A review of minibinder variants against TsaE

The target is the tRNA threonylcarbamoyladenosine biosynthesis protein TsaE from Gammaproteobacteria.

Target sequence: MSDKTLNLQSETQTLELGTALAAIVRPPLVIHLEGELGAGKTTLSRALVQGLGHQGHVKSPTYTLVEPYELENVSVYHFDLYRLADPEELEFMGIRDYFSDQSLCLVEWPSKGQGVLPPADLTITLSYQGEGRCVTLSSHSTKGEAILEQL

Starting binder sequence: GIEEAIERIEELAEEGRVEELERLLEEVPRFVEARAYYDEENRAYYRVQAKIFYSALRRFRRASPRSDEYRRIARFFVRMLNRLVELERAQ

All structures and outcomes described here are computed predictions, and none is a measurement.

1. Ser55→Gly, in the binder's third helix, is predicted to be strongly unfavorable for binding. The serine hydrogen-bonds to the backbone of target Phe92 and Gly94 and rests against target Met93. Glycine only grazes Phe92, and a new salt bridge from binder Arg59 to target Glu91 does not make up the difference. The likely cost is the loss of a small hydroxyl well placed to meet the target's backbone, and glycine may also loosen the helix. The starting design remains the current lead.

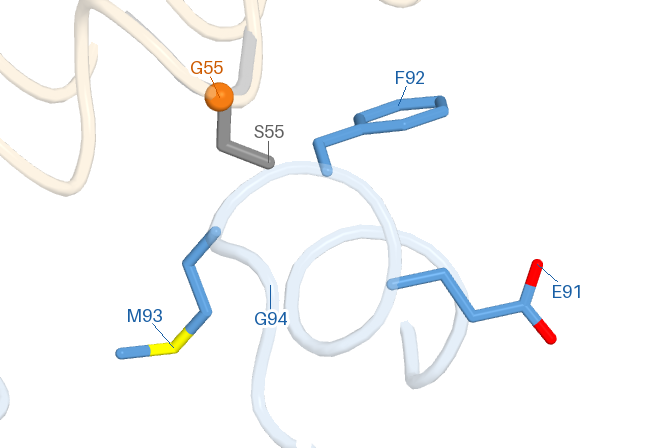
Ser55→Gly beside target Glu91, Phe92, Met93 and Gly94, with the old side chain in gray, the new one in orange and the target's residues in blue. The close-ups each come from a single predicted structure, whose polar contacts are dashed; the discussion ignores those that don't recur across predictions.

2. Carrying Arg83→Leu in its fourth helix, the binder is greatly improved in predicted binding over the current lead. The arginine lies against target Tyr63, hydrogen-bonds to the backbone of the target's own Arg83 and forms a salt bridge with target Glu89. Leucine merely brushes target Tyr63, Leu65 and Arg83, so its own contacts do not explain the gain.

The benefit may come from adjustments elsewhere. Binder Arg79 takes over the bond to the backbone of target Arg83, binder Asn42 gains a hydrogen bond to target Lys59, and binder Arg72 settles against target Glu88. Binder Glu69 also no longer sits close to the like charge of Glu88. This variant becomes the current lead.

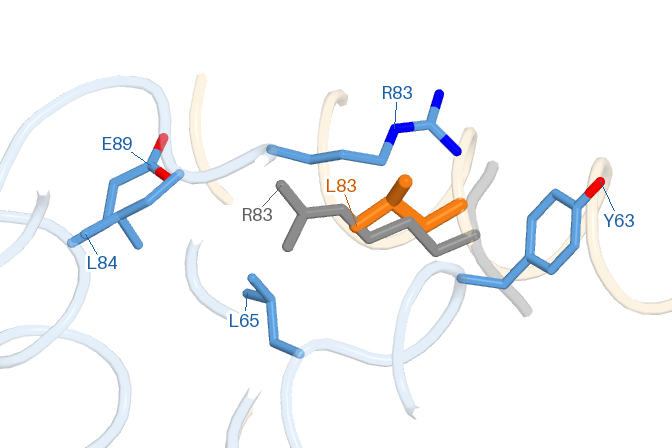
Binder Arg83→Leu with target Tyr63, Leu65, Arg83, Leu84 and Glu89.

3. For Gln49→Asn together with Ser55→Arg, both in the third helix, the prediction is impaired binding to the target. Position 49 makes only glancing contact either way, with target Thr64 and Val66 before and Tyr63 after. Arg55 stays against target Met93 and reaches Tyr98, to which it hydrogen-bonds, but it gives up the serine's bonds to the backbone of Phe92 and Gly94. Binder Asn42 loses its bond to target Lys59, Val48 its contact with target Tyr98, and Arg59 its bond to the backbone of target Glu91. Losing the serine's bonds is a plausible cause, as with glycine, although the two swaps cannot be separated. Neither is kept.

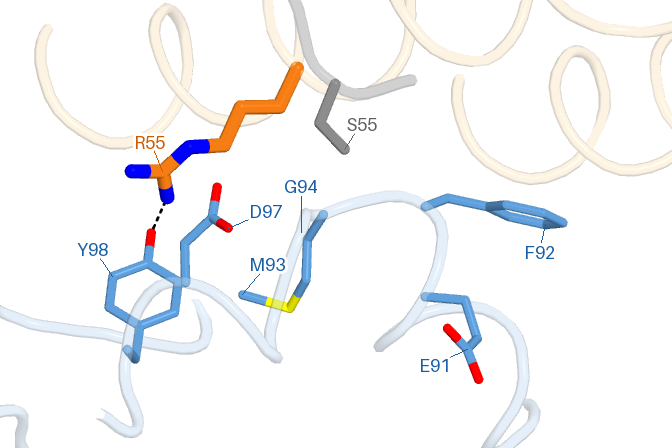
Ser55→Arg with target Phe92, Met93, Gly94 and Tyr98.

4. The variant with Tyr45→Asn and Val48→Trp, early in the third helix, is expected to engage the target about as strongly as the current lead does. Asparagine keeps the tyrosine's contact with target Thr64 and adds a hydrogen bond to Glu67. Tryptophan retains the valine's contacts with target Pro68 and Tyr98, extends to Tyr77 and hydrogen-bonds to Tyr98. The added contacts bring no net gain, though one swap could be masking the other. The current lead stands.

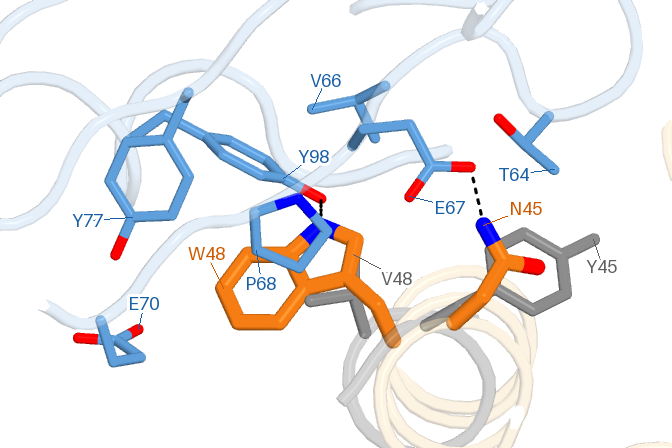
Tyr45→Asn and Val48→Trp with target Thr64, Glu67, Pro68, Tyr77 and Tyr98.

5. Where Tyr45→Ser and Glu86→Trp are made together, the binder's predicted affinity climbs. Ser45 trades the tyrosine's packing on target Thr64 for a hydrogen bond to Glu67, on a target strand. In the fourth helix, Glu86 touches target Tyr63 and forms a salt bridge with target Arg83. Tryptophan drops that bridge and stays against Tyr63. A broad aromatic ring may suit the tyrosine better than a carboxylate does, and a short polar side chain may suit Glu67, but neither swap can be credited alone. Both enter the current lead.

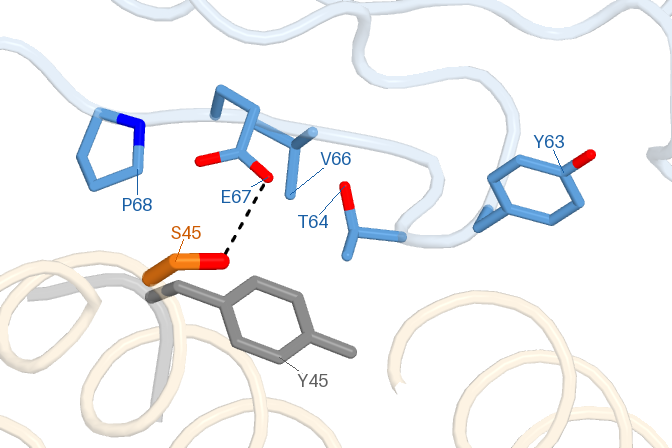
Tyr45→Ser with target Thr64, Val66, Glu67 and Pro68.

6. In terms of predicted binding, Ala56→Tyr makes the binder far inferior to the current lead. This third-helix alanine sits against target Phe92, close enough for a hydrogen bond between the two backbones. Tyrosine touches target Glu89, Phe92 and Met93 and hydrogen-bonds to Glu89, but the backbone bond disappears. So does the packing of binder Lys51, Arg59 and Arg72 against target Tyr98, Glu91 and Glu88, respectively. The ring probably pries apart a closely fitted region, and alanine is retained.

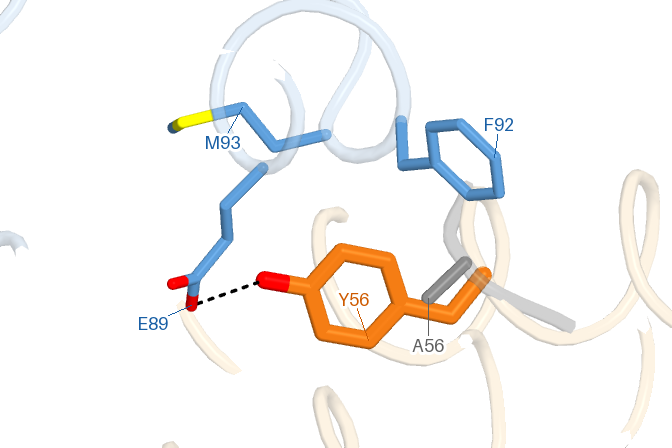
Ala56→Tyr with target Glu89, Phe92 and Met93.

7. Val48→Phe combined with Lys51→Phe, both in the third helix, is predicted to be roughly neutral for binding. Phe48 adds target Val66 and Tyr77 to the valine's partners, Pro68 and Tyr98. Phe51 lies against target Tyr98, as the lysine does, and also meets Asp97. Binder Leu83 gains contact with target Leu65, while Ser55 loses its packing on target Met93. This patch seems to accommodate aromatic bulk without rewarding it, and the pair is not carried forward.

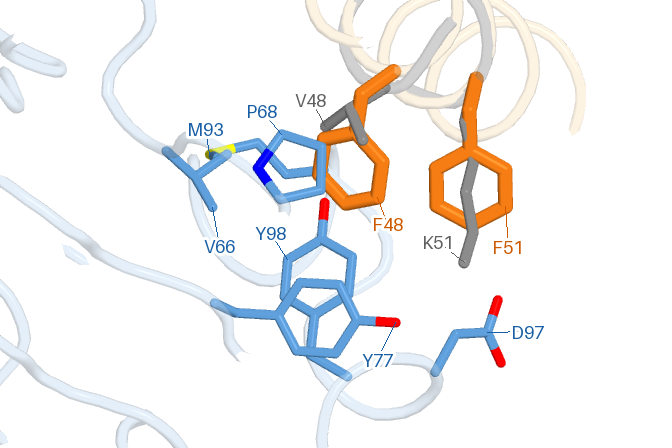
Val48→Phe and Lys51→Phe with target Val66, Pro68, Tyr77, Asp97 and Tyr98.

8. Carrying Val48→Ile alone, the binder is essentially unchanged in modelled binding. The slightly longer side chain keeps target Pro68 and Tyr98 and reaches Val66 and Tyr77, just as phenylalanine does. Taken with the tryptophan and phenylalanine variants, this suggests that valine already supplies what this hydrophobic patch needs. Val48 stays.

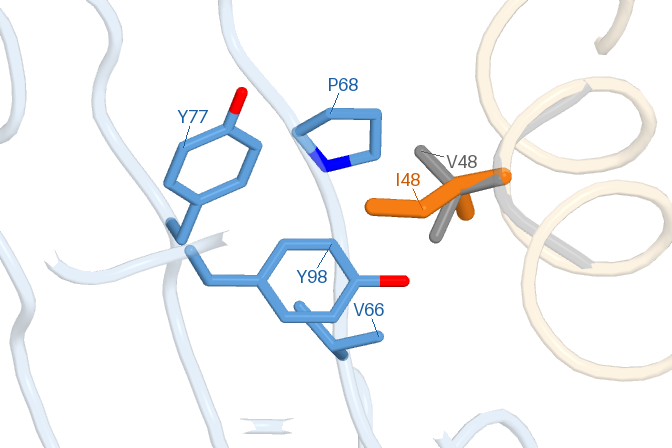
Val48→Ile with target Val66, Pro68, Tyr77 and Tyr98.

9. The computed result for Trp86→Tyr is much the same binding as the current lead. Either ring lies against target Tyr63, which projects from a loop. An aromatic face appears sufficient here, with no evident need for the larger indole. The current lead keeps tryptophan.

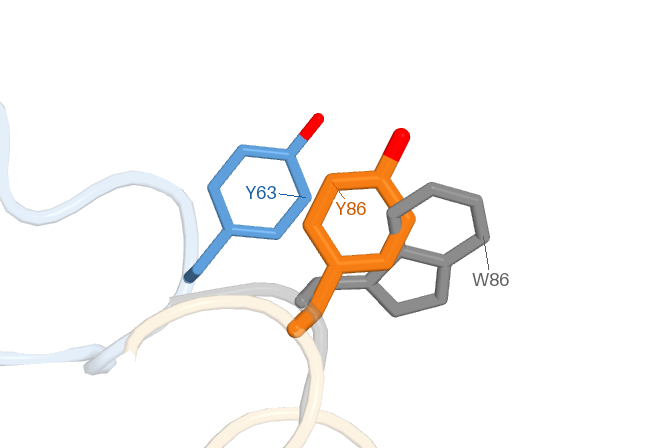
Trp86→Tyr beside target Tyr63.

10. The Leu83→Arg variant, which restores the starting residue, is predicted to engage the target about as strongly as the current lead does. Leucine only skims target Tyr63 and Arg83. Arginine packs against Tyr63 and again bonds to the backbone of target Arg83, though without its original salt bridge to Glu89.

Leucine's large advantage in variant 2 therefore does not recur. The binder has since acquired Ser45 and Trp86, the latter about one helical turn away and also touching Tyr63, so the preference at position 83 probably depends on its surroundings. Leucine is retained.

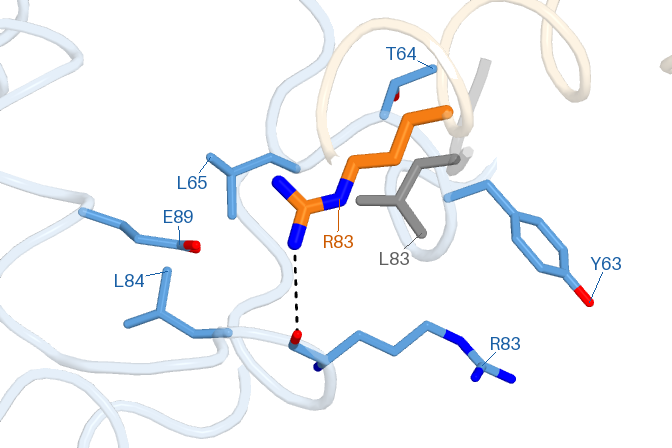
Binder Leu83→Arg with target Tyr63, Leu65, Arg83 and Glu89.

11. With Arg72→Phe and Leu83→Val, both in the fourth helix, the binder's expected affinity slips. Phe72 keeps the arginine's packing on target Glu88 and Phe92 and adds Asp86, but it cannot form the salt bridge to Glu88. Val83 sits against target Tyr63 and Thr64, more firmly in contact than the leucine. A nonpolar ring may be poorly suited to these acidic neighbors, or the β-branched valine may strain the helix. The pairing leaves the cause open, and neither swap is kept.

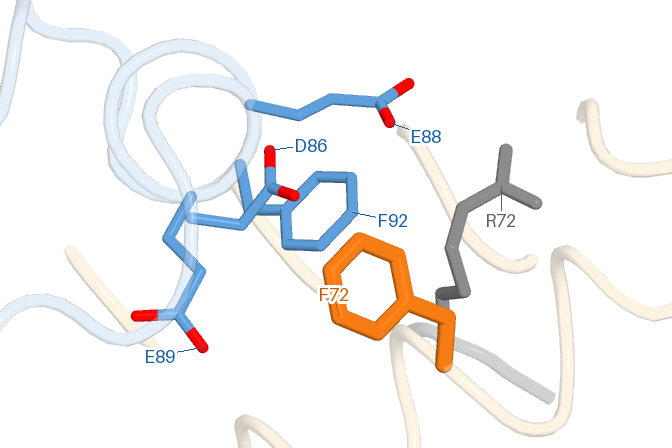
Arg72→Phe with target Asp86, Glu88, Glu89 and Phe92.

12. Leu87→Met, near the end of the fourth helix, leaves the binder on par with the current lead in predicted binding. Leucine touches target Tyr63 and Thr64, whereas methionine touches only Thr64. A flexible hydrophobic side chain of similar size seems to serve equally well, and the contact with Tyr63 from this position looks dispensable. The current lead is unchanged.

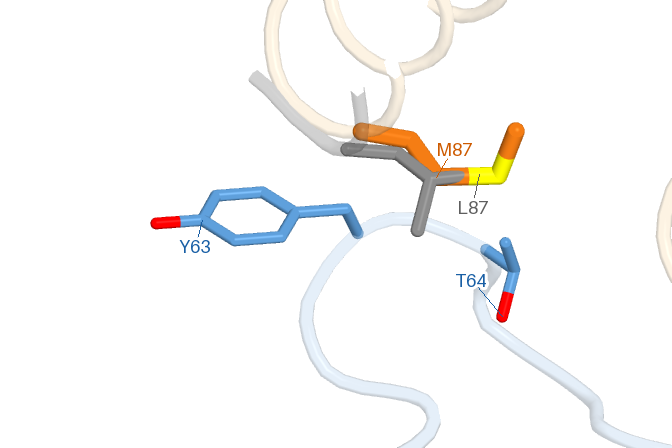
Leu87→Met with target Tyr63 and Thr64.

13. Arg72→Ser is computed to be about neutral for binding. Serine still touches target Phe92 but loses both the packing and the salt bridge with Glu88. That bridge apparently contributes little, as is common for charge pairs open to water. Its loss is thus unlikely to explain the decline in variant 11, which points instead to the phenylalanine itself, the valine, or their combination. Arg72 stays.

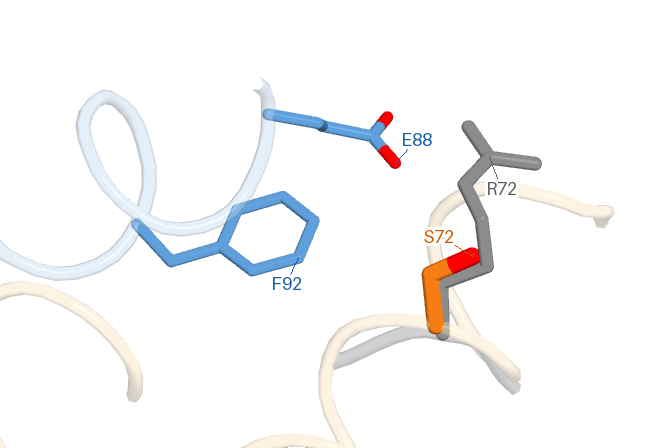
Arg72→Ser with target Glu88 and Phe92.

14. Carrying Gln49→Leu, the binder is impaired in predicted binding relative to the current lead. In this lead, the glutamine both rests on target Thr64 and hydrogen-bonds to its backbone. Leucine preserves the packing but has no polar group for the bond. Binder Asn42 also loses its hydrogen bond to target Lys59, as it does in variant 3, where Gln49 is likewise replaced. The glutamine's reach and amide together may help hold this end of the binder against the target's loop. Gln49 is retained.

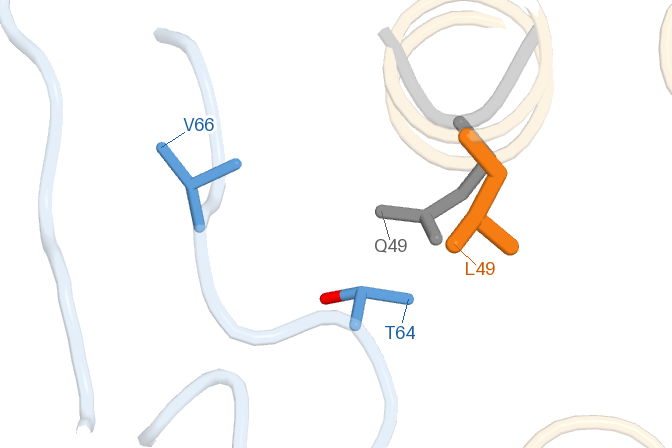
Gln49→Leu with target Thr64 and Val66.

15. The prediction for Leu87→Phe is improved binding to the target. Leucine contacts target Tyr63 and Thr64, while phenylalanine contacts Thr64 alone. Methionine has that same partner and gives no gain, so the contacts do not account for the difference. The broad, rigid ring may simply cover the threonine better. This variant becomes the current lead.

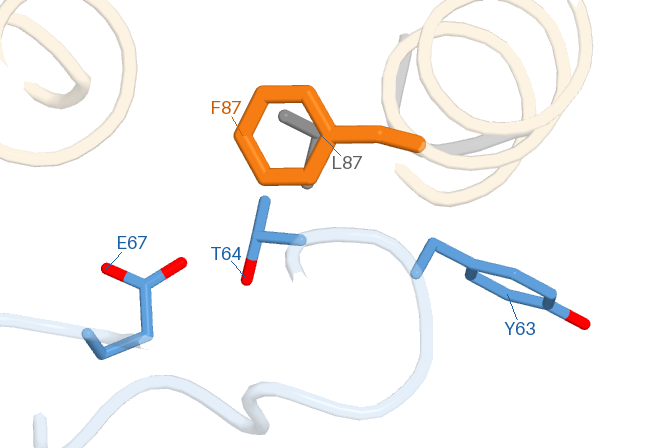
Leu87→Phe with target Tyr63, Thr64 and Glu67.

16. The variant with Leu83→Asn and Leu84→Ala is expected to engage the target far less strongly than the current lead does. Asn83 keeps the leucine's packing on target Tyr63 and adds a hydrogen bond to its backbone. Binder position 84 makes no lasting contact with the target as either residue.

Elsewhere, binder Gln49 loses its bond to the backbone of target Thr64, and Arg72 and Arg79 lose their packing on target Glu88 and Ala85. Binder Glu69 again approaches the like charge of Glu88. New contacts from binder Val48 to target Tyr98 and from Met80 to target Thr64 do not compensate. Asparagine is a weak helix former, and Leu84 may support the binder's own fold, so either swap could shift the fourth helix. Neither is kept.

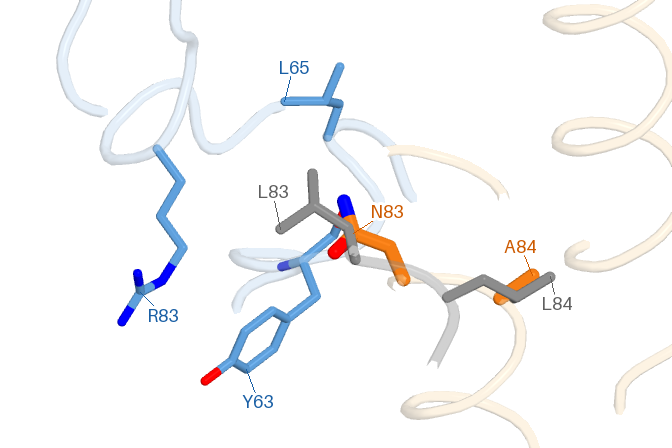
Binder Leu83→Asn and Leu84→Ala with target Tyr63, Leu65 and Arg83.

The best design overall is variant 15, which carries Tyr45→Ser, Arg83→Leu, Glu86→Trp and Leu87→Phe. Its predicted binding is far better than that of the starting design, and its interface is modelled with confidence.

Final binder sequence: GIEEAIERIEELAEEGRVEELERLLEEVPRFVEARAYYDEENRASYRVQAKIFYSALRRFRRASPRSDEYRRIARFFVRMLNLLVWFERAQ

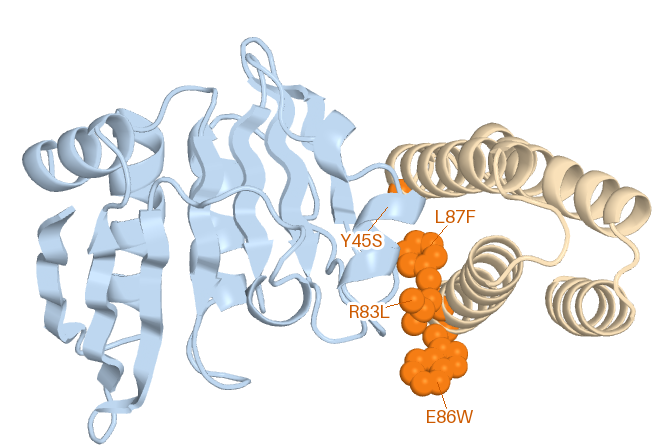
The whole final complex, with the target in pale blue, the binder in pale orange and the side chains that differ from the start as orange spheres.

The predictions favor a close fit around target Phe92, Met93 and Gly94. Binder position 55 is best served by a small hydrogen-bonding side chain, serine, and position 56 by one as compact as alanine. Glycine at 55 and tyrosine at 56 each carry a large predicted penalty. Binder Ile52, Ile73 and Phe76 provide hydrophobic packing on this patch, and Arg79 pairs with target Glu89, although none of these is varied.

Along target Tyr63 to Glu67, the predictions favor glutamine at binder position 49 to bond with the backbone of Thr64, and phenylalanine at 87 to cover that residue. They also favor an aromatic ring at 86 against Tyr63, together with serine at 45 facing Glu67. Position 83 accepts leucine or arginine once Ser45 and Trp86 are present. Leucine at 49 is best avoided, as are the pairs Asn49 with Arg55, Phe72 with Val83, and Asn83 with Ala84.

Extra bulk at binder positions 48 and 51 brings no predicted gain, and the salt bridge from Arg72 appears optional. Overall, the predictions favor preserving the hydrogen bonds that Gln49, Ser55 and Ala56 make to the target's backbone and placing aromatic rings at Tyr63 and Thr64, rather than simply adding contacts.